# Reshaping a nanobody against an F420-dependent oxidoreductase

A lone phenylalanine marks the site, sitting in a loop with a tryptophan and a short acidic stretch just after it and helices nearby. The target is a TIGR03618 family F420-dependent PPOX class oxidoreductase from the Terrabacteria group, possibly one domain of the full protein, and the binder is a nanobody. All structures and effects on binding here are computed estimates, untested by experiment.

Target sequence: MAYSAALEAFLAEPRNVMVAGIRKDGRPHLSPNWFFWDGERFYVSTTRKRVKYAIFRRDPRAELVVDDATGYRYVRVPATTEIREDVGANVSLFRAIREKHGRATPPDDQLAADLLADDRVLLVFTPTAPSSSWTSVGLT

Starting nanobody: DVQLVESGGGLVQPGGSLRLSCAASESTSTSPMDAWYRQGPGEQRELVAVIYLKDRIKYADSVKGRFTISRDNAKNMVYLLMSNLRPEDTAVYYCNRNGYLPWGQGTQVTVSS

Backbone model:
């Protein structure tokens, strides 16, 4: 069995990640996001005006769920969050997210300028447990 | 749209070798993710090898030690060197870049004595 290959394939397909964070009052916040998985971390693009930016600036604890919309195949990943604000240094990751979901992107300089104009930042989720210990359903 | 064209397949005896090539029509010089998949008769498509940014490489257990993924970013080429081929490696092989859809036509590899 190649659970890592099936998991890698599942994460490589253009699907959303449900990102859970902890609001100031302790209630969960969930949002669907485009993402890129690089074999080690999850990457999500957001803007500074979105609630999740404020959430993760204060509290880096996160939980991620990637599913196939049927409920029969999914993975749940505990993670900690870092925010990268240098869009130019991370332009290839912003490109990866957009192109994975079928969006054409301009050359690097123009993309970086667009990201800056949109006030974008990159959320970086590092799993807090190895992939062999994640909750995995239907991925075989 | 980016087009991916696989080539290099063929008929080969068990124990043989083949080198598959994937040409991407264009885009940036550095891809964050390039992969090879395969689909055997009556099977679902499975990931065989993937190369991420900073050349992080992962292989399916069934091919580890026998297959090598590589890429030439300047030429927009991705390669799969397949060694010590087995009948169960018989499949249509597809390359994929960063989860892009639709898939290419693939290249047939047939391992038969």
């Amino acid at each position: 069995m190649a659970y890592s290959a099936a998991l890698e394939a599942f994460l490589a397909e253009p699907r959303n990640v449900m990102v859970a964070g902890i609001r100031k009052d302790g209630r969960p916040h969930l949002s669907p996001n485009w993402f890129f998985w690089d074999g080690e971390r999850f990457y999500v693009s957001t803007t500074r005006k979105r609630v999740k930016y404020a959430i993760f600036r204060r509290d880096p604890r996160a939980e991620l769920v990637v599913d196939d919309a049927t409920g029969y195949r999914y993975v749940r990943v505990p993670a900690t969050t870092e925010i990268r604000e240098d869009v130019g240094a991370n332009v290839s990751l912003f490109r990866a997210i957009r192109e994975k979901h079928g969006r054409a992107t301009p050359p690097d300089d123009q993309l970086a300028a667009d990201l800056l104009a949109d006030d974008r930042v990159l959320l970086v989720f590092t799993p807090t447990a190895p992939s062999s210990s994640w909750t995995s359903v239907g991925l075989t | 749209d980016v087009q991916l064209v696989e080539s290099g397949g063929g008929l080969v005896q068990p124990g043989g070798s083949l080198r598959l090539s994937c040409a991407a029509s264009e885009s940036t010089s550095t891809s964050p993710m390039d992969a090879w998949y395969r689909q055997g008769p009556g099977e679902q498509r499975e990931l065989v090898a993937v190369i991420y940014l900073k050349d992080r490489i992962k292989y399916a257990d069934s091919v580890k030690g026998r297959f090598t993924i590589s890429r030439d970013n300047a030429k927009n080429m991705v390669y799969l060197l397949m060694s010590n081929l087995r009948p169960e490696d018989t499949a249509v092989y597809y390359c994929n870049r960063n989860g892009y859809l639709p898939w290419g036509q693939g290249t047939q590899v047939t391992v038969s004595s």

Numbering runs sequentially along each chain and follows no antibody scheme. At the start, the nanobody's CDR1 rests on the target's F36, CDR2 reaches the target's E8 and its loop from W37 to E40, and CDR3 meets the helix carrying A96 and K100. Every replacement is in the nanobody, and each mutant is built on, and compared with, the best design so far.

## 1. Y52I and K58R

Both replacements are in CDR2. Y52 hydrogen-bonds to the target's E8 and lies against W37, D38 and G39, while K58 forms a salt bridge with the same glutamate and a hydrogen bond to the G39 backbone.

The pair is predicted to be strongly deleterious, and the model finds no reliable placement for the nanobody. Isoleucine has neither the ring nor the hydroxyl of tyrosine, and arginine keeps the charge of lysine in a bulkier group. Either could be responsible.

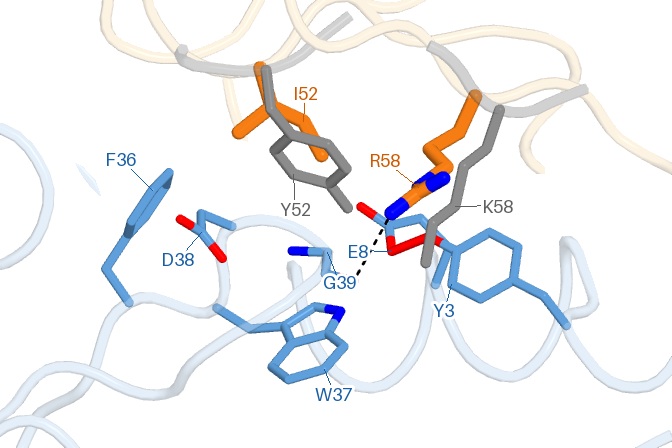
Y52I and K58R near the target's E8, W37, D38 and G39, with old side chains in gray, new ones in orange and target residues in blue. Only one of the repeated predictions is pictured each time, with dashes for its possible hydrogen bonds; some don't hold up in repeat predictions, and the text doesn't count them.

## 2. P32I

P32, in CDR1, sits against the target's F36 and A96. Isoleucine is also nonpolar, but is larger and branches close to the backbone.

This mutant scores far below the starting design. With no trustworthy pose, the reason is an inference: the space beside the target's F36 may be too tight for a branched side chain.

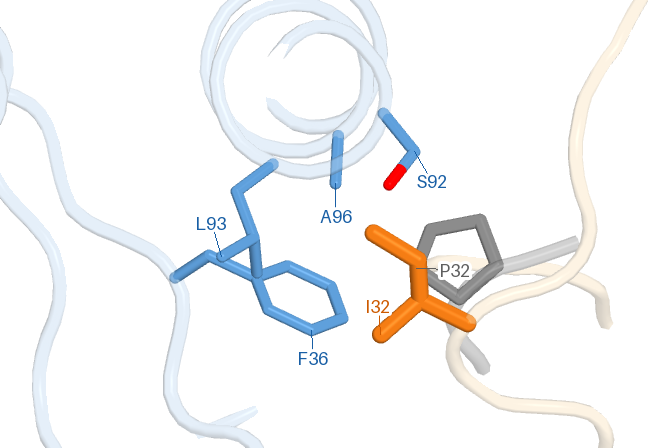
P32I beside the target's F36, S92, L93 and A96.

## 3. Y52Q and K58R

Here glutamine replaces the tyrosine that spans the target's E8 and the W37 to G39 stretch, and arginine again replaces the lysine paired with E8.

By the model, the mutant is much less likely to bind, and its position on the target is uncertain. Glutamine can donate a hydrogen bond but may lack the reach and flat surface of tyrosine. Since K58R is present again, the two effects cannot be separated.

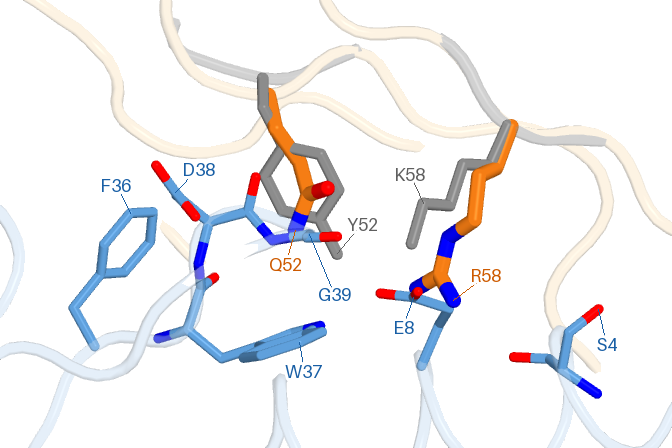
Y52Q and K58R, with the mutant laid onto the earlier design's pose, near the target's E8, W37, D38 and G39.

## 4. L53K and K58R

L53, in CDR2, makes a hydrophobic contact with the target's L93. It becomes lysine, while K58, the partner of the target's E8 and G39, becomes arginine.

The predicted effect is severely deleterious, leaving no dependable complex to inspect. Y52 is intact this time, which raises suspicion of K58R, but a positive charge beside the target's leucine could also be costly.

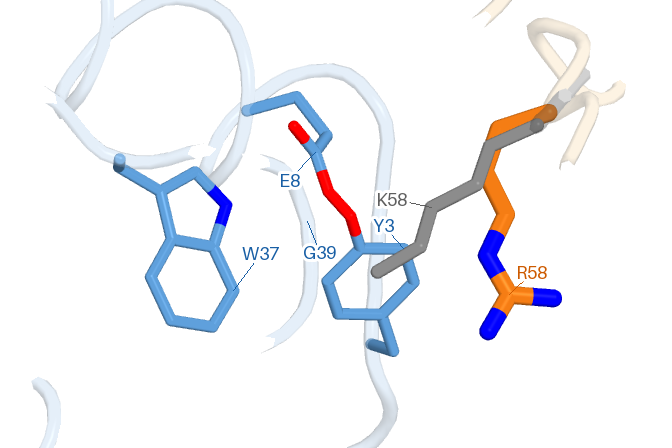
K58R near the target's Y3, E8, W37 and G39.

## 5. Y52H and L101F

Histidine puts a smaller ring in place of Y52, which touches the target's E8 and W37 to G39. L101, in CDR3, has no consistent contact with the target and becomes phenylalanine.

The mutant falls far below the starting design in score and has no settled pose. Histidine may be too short to reach the target's E8 while lying on the loop, although the added phenylalanine could contribute too.

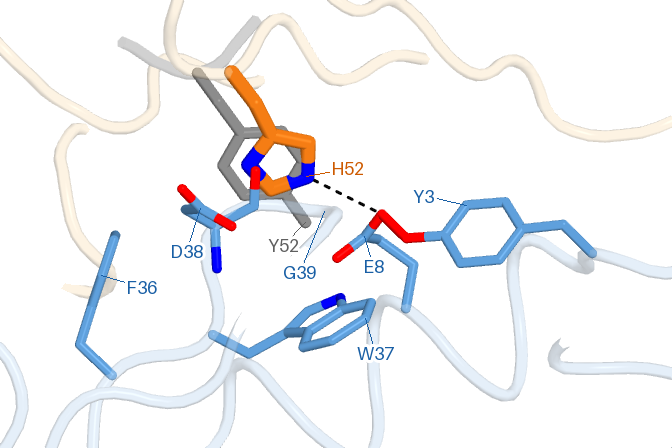
Y52H near the target's E8, F36, W37, D38 and G39.

## 6. L53G and G99A

L53G removes the side chain that meets the target's L93. G99A adds a methyl group in CDR3, where the glycine only grazes the target's A12, P14 and K100.

Binding is much less likely, by the model, which cannot place this mutant with confidence. Glycine might loosen CDR2, or alanine might restrict a backbone shape that CDR3 needs.

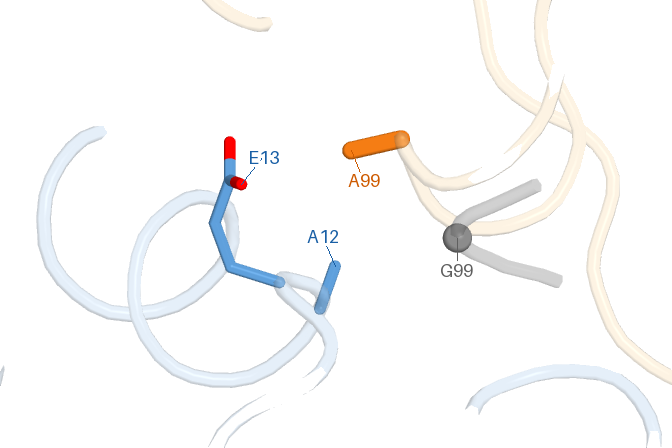
G99A beside the target's A12 and E13.

## 7. P32A

The proline against the target's F36 and A96 now becomes alanine.

This replacement is predicted to be beneficial, and the mutant becomes the best design so far. A32 keeps the contact with F36 and gives up A96. In CDR3, N98 gains a backbone-to-backbone hydrogen bond with the target's K100, and Y100 meets the target's G102. Elsewhere, the framework residue L47 leaves the target's A5, and Y52 leaves W37. Taken with P32I, this suggests that a small side chain lets the nanobody settle more comfortably against the phenylalanine.

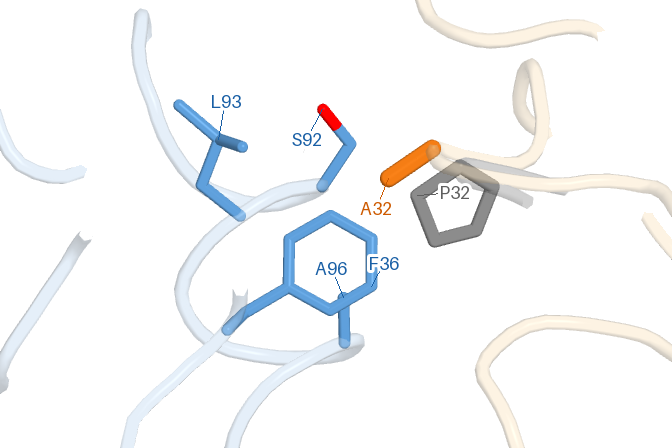
P32A beside the target's F36, S92, L93 and A96.

## 8. S29G and Y52D

In the design carrying P32A, S29 of CDR1 hydrogen-bonds to the target's R95 and D108. Y52 bonds to the target's E8 and rests on D38 and G39.

Together the replacements are predicted to be highly deleterious, and no convincing pose emerges. Glycine removes the serine hydroxyl, while aspartate brings a negative charge toward the target's E8, D38 and E40. Both are plausible costs.

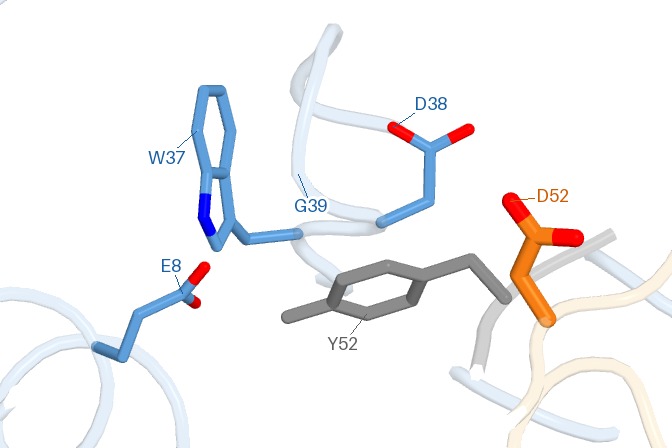
Y52D near the target's E8, W37, D38 and G39.

## 9. Y52R

Arginine alone replaces Y52, the residue linking the target's E8 with D38 and G39.

The mutant scores below the best design so far. R52 forms salt bridges with the target's D38 and E40 and a hydrogen bond to the D38 backbone, but the bond to E8 is gone and the nanobody shifts. CDR1 gains contacts, while L47 loses the target's E8, and R56 of CDR2 loses its hydrogen bond to D38 and its packing against E40. The new arginine seems to compete with R56 for the same acidic patch.

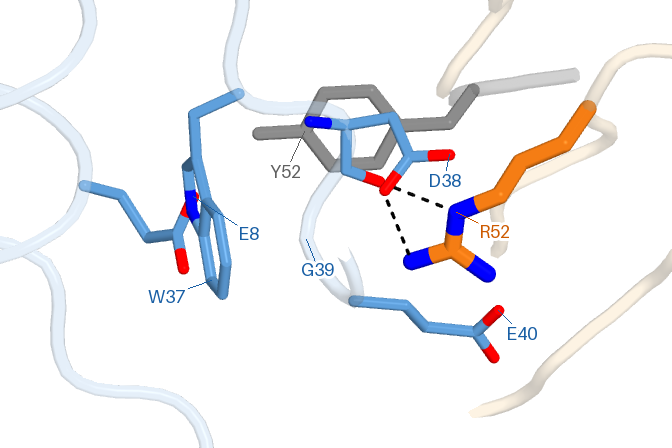
Y52R among the target's E8, D38, G39 and E40.

## 10. N98K and Y100E

In CDR3, N98 touches the target's A96, hydrogen-bonds to E99 and pairs backbones with K100. The nanobody's Y100 lies against the target's E99 and G102.

By the model, this mutant is far less likely to bind. The pose moves, leaving K98 only brushing the target's A12, E13, P14 and E99, and the nanobody's E100 against P14. K58 also loses its packing against the target's E8. CDR3 appears to have lost its hydrogen-bonded footing, though neither replacement is tested alone.

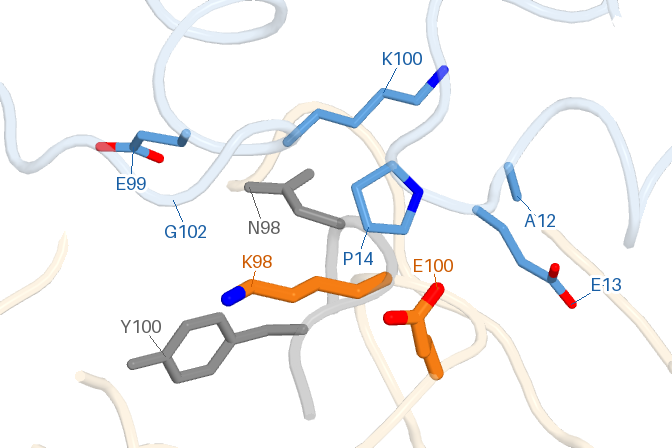
N98K and Y100E, with the old binder laid onto the new pose, near the target's A12, E13, P14, E99 and K100.

## 11. M33R and L101R

M33, in CDR1, lies on the target's F36, whereas L101 has no regular partner. Both become arginine.

The mutant scores above the P32A design and takes over as the best design so far. R33 still lies on F36, R101 lightly touches the target's P14, and L47 regains the target's A5. These small changes hardly explain the gain. Arginine can lay its long side chain on an aromatic ring, and added positive charge may suit this acidic surface, but the credit belongs to the pair.

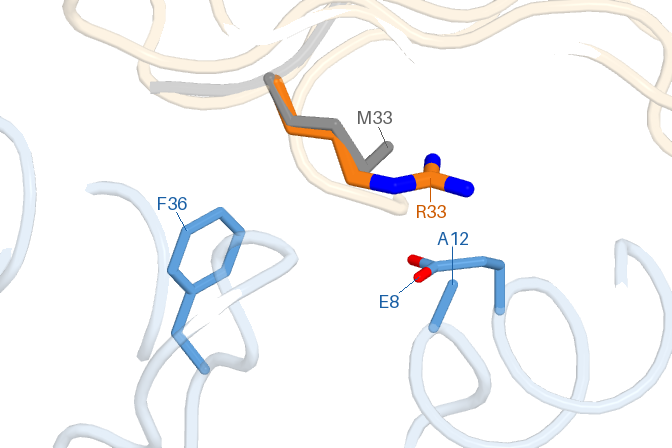
M33R near the target's E8, A12 and F36.

## 12. Y52K

With P32A, M33R and L101R carried forward, Y52 hydrogen-bonds to the target's E8 and touches F36, D38 and G39. Lysine takes its place.

The replacement is predicted to be strongly deleterious. K52 forms a salt bridge with the target's E40, and R33 forms one with E8, but the tyrosine's contacts vanish. So do the hydrogen bonds from S29 to the target's D108 and from R56 to D38. As with arginine, charge pairing apparently cannot substitute for a ring that helps position the whole interface.

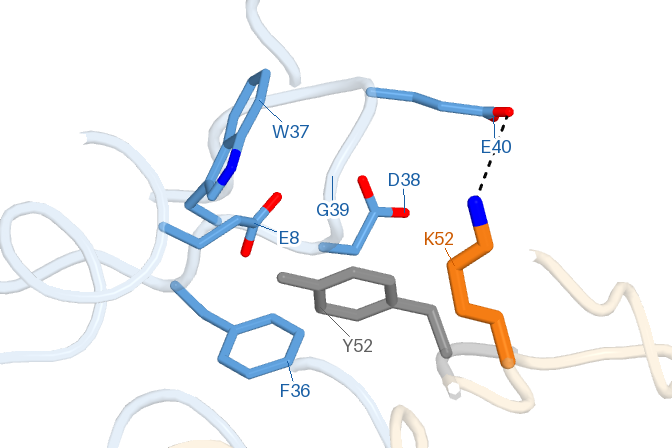
Y52K near the target's E8, F36, D38, G39 and E40.

## 13. K58M

K58 now touches the target's Y3 as well as forming its salt bridge with E8 and its hydrogen bond to G39. Methionine is similar in length but uncharged.

The change is predicted to be neutral, and lysine stays. M58 nestles against the target's Y3, A5 and E8 without either polar bond. The salt bridge therefore looks dispensable, perhaps because nonpolar contact compensates.

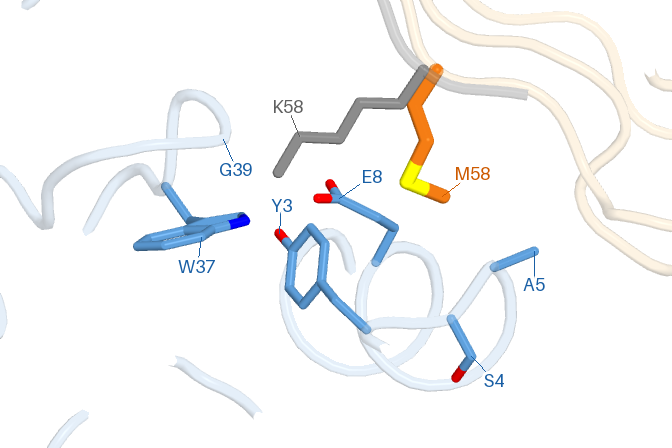
K58M near the target's Y3, A5, E8 and G39.

## 14. K58L

Leucine, shorter and branched, replaces the same lysine against the target's Y3, E8 and G39.

This mutant scores level with the best design so far and is not carried forward. L58 touches only the target's E8. Y52 gains packing against that glutamate, and R97 of CDR3 forms a salt bridge with the target's E99 while approaching the like-charged R95. Position 58 seems not to need a charge, although that does not clear arginine, which is only tried in combination.

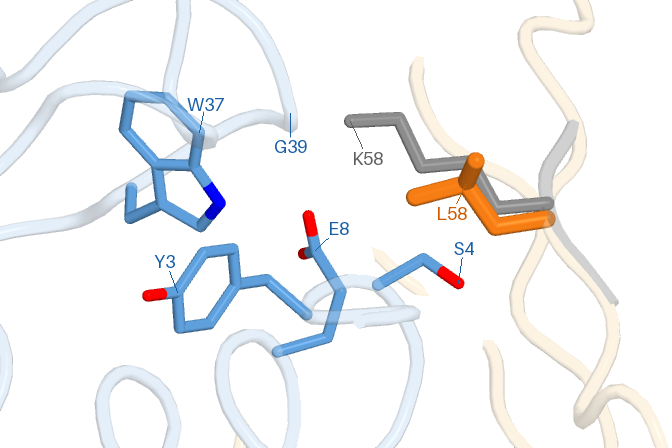
K58L near the target's Y3, E8, W37 and G39.

## 15. L53T and G99E

Threonine replaces the leucine touching the target's L93. Glutamate replaces the nanobody's G99, which skims the target's A12, E99 and K100.

The model makes this mutant less likely to bind. T53 has no lasting contact, and the new glutamate sits against the target's A12, as does R33. S29 loses its bond to the target's D108, and N98 its backbone bond to K100. An acidic side chain near the target's E13 may displace CDR3, but the lost leucine contact could matter as well.

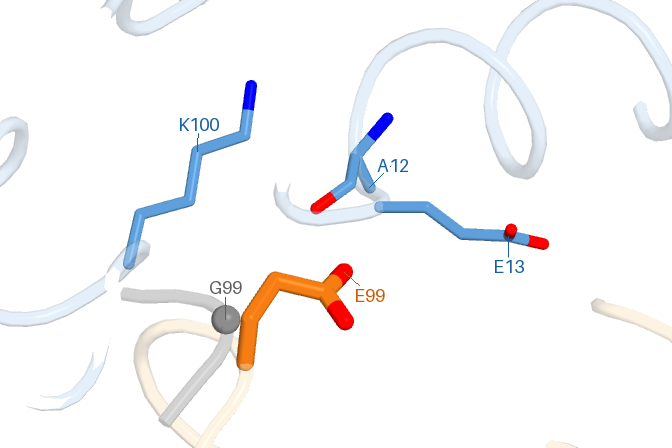
G99E near the target's A12, E13 and K100.

## 16. Y52N and L53I

Neighboring CDR2 residues change together: Y52, which meets the target's E8, F36, D38 and G39, and L53, which meets L93.

The mutant scores far below the best design so far. N52 hydrogen-bonds to the target's D38 backbone without reaching E8, and I53 makes only glancing contact with D38, S92 and L93. R56 loses its hydrogen bond and salt bridge to D38, and the nanobody's K54 comes near the target's R41, a like charge. Losing tyrosine is the likelier cause, given the single replacements at that position.

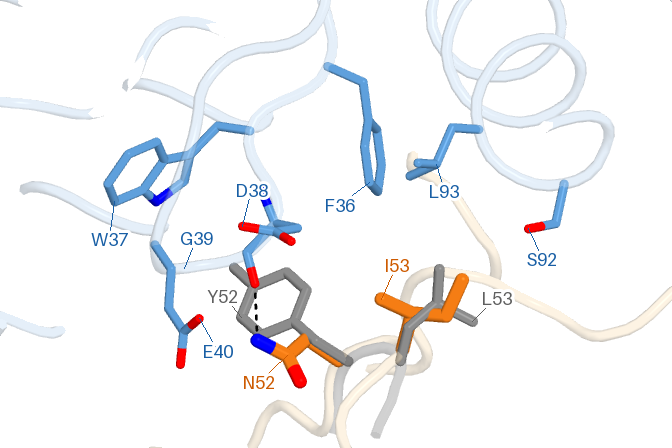
Y52N and L53I near the target's F36, D38, G39, S92 and L93.

## 17. D34L and Y100G

D34, in CDR1, makes no sustained contact with the target, and the nanobody's Y100 by now only brushes the target's E99.

The pair is predicted to be beneficial and is kept in the best design so far. L34 also stays clear of the target, and G100 just grazes the target's E99 and K100. R97 gains a salt bridge with E99, while N98 loses its backbone bond to K100. Removing a negative charge may favor approach to the acidic site, or glycine may let CDR3 rearrange; the contacts do not settle which matters.

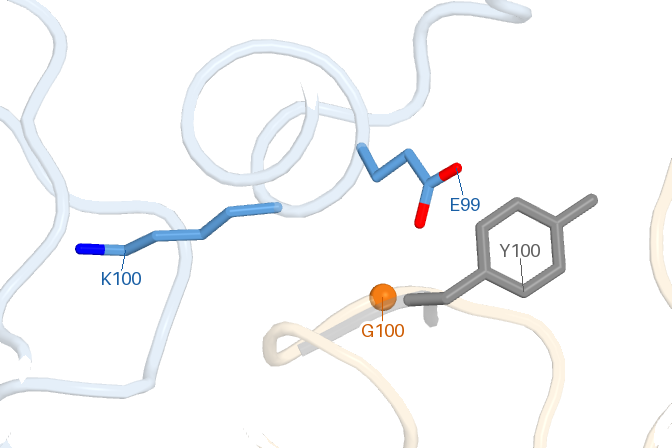
Y100G beside the target's E99 and K100.

## 18. L53E

Glutamate replaces L53, the leucine resting on the target's L93.

By the model, the mutant is about as likely to bind as the best design so far, so leucine remains. E53 hydrogen-bonds to the target's S92, while Y52 loses contact with F36 and K58 its packing against E8. A polar bond can apparently stand in for the hydrophobic contact here.

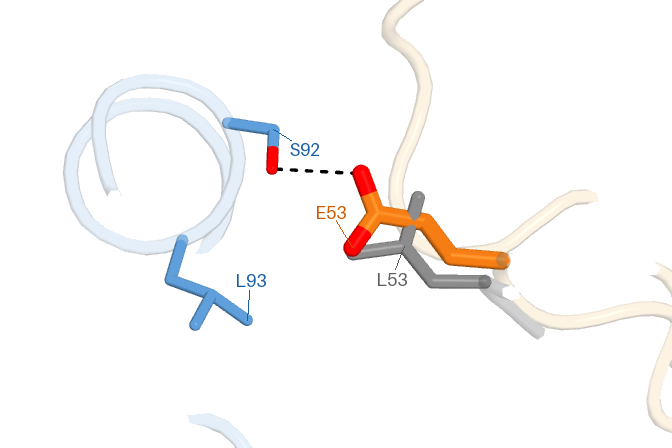
L53E beside the target's S92 and L93.

## The resulting design and what the target favors

The best design overall is mutant 17, carrying P32A, M33R, D34L, Y100G and L101R. It scores far above the starting nanobody, and its interface is predicted with confidence.

Final sequence: DVQLVESGGGLVQPGGSLRLSCAASESTSTSARLAWYRQGPGEQRELVAVIYLKDRIKYADSVKGRFTISRDNAKNMVYLLMSNLRPEDTAVYYCNRNGGRPWGQGTQVTVSS

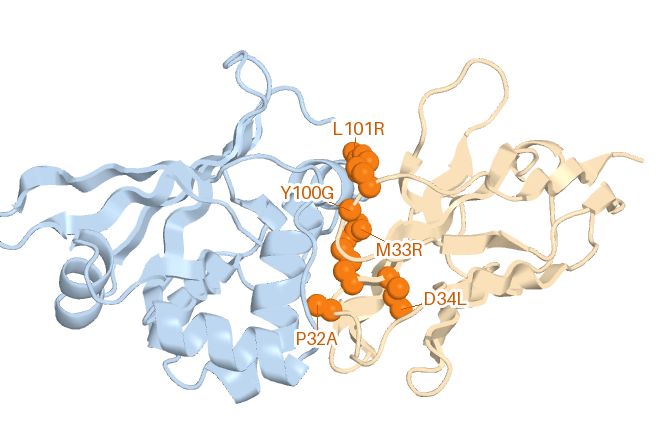
The whole final complex, with the target in pale blue, the nanobody in pale orange and side chains that differ from the start as orange spheres.

The predictions favor tyrosine at nanobody position 52, hydrogen-bonded to the target's E8 and lying across F36, D38 and G39. Every mutant lacking it scores lower, even those that form new salt bridges. Against the target's F36, they favor a small alanine at 32 over proline or the bulkier isoleucine, with a long side chain such as arginine at 33.

Around that center, basic residues meet the target's glutamates in the final model: R56 with E40, K58 with E8, R97 with E99 and R101 with E13. Position 58 also accepts methionine or leucine, and 53 accepts either leucine against the target's L93 or glutamate bonded to S92. S29 bonds to the target's R95, N98 to E99, and L47 covers A5 and E8.

Above all, the predictions argue against replacing Y52 or crowding position 32. With less certainty, since these changes only occur in pairs, they discourage arginine at 58 and the loss of S29, N98 or G99. Leucine at 34 and glycine at 100 are favored together, as are the arginines at 33 and 101.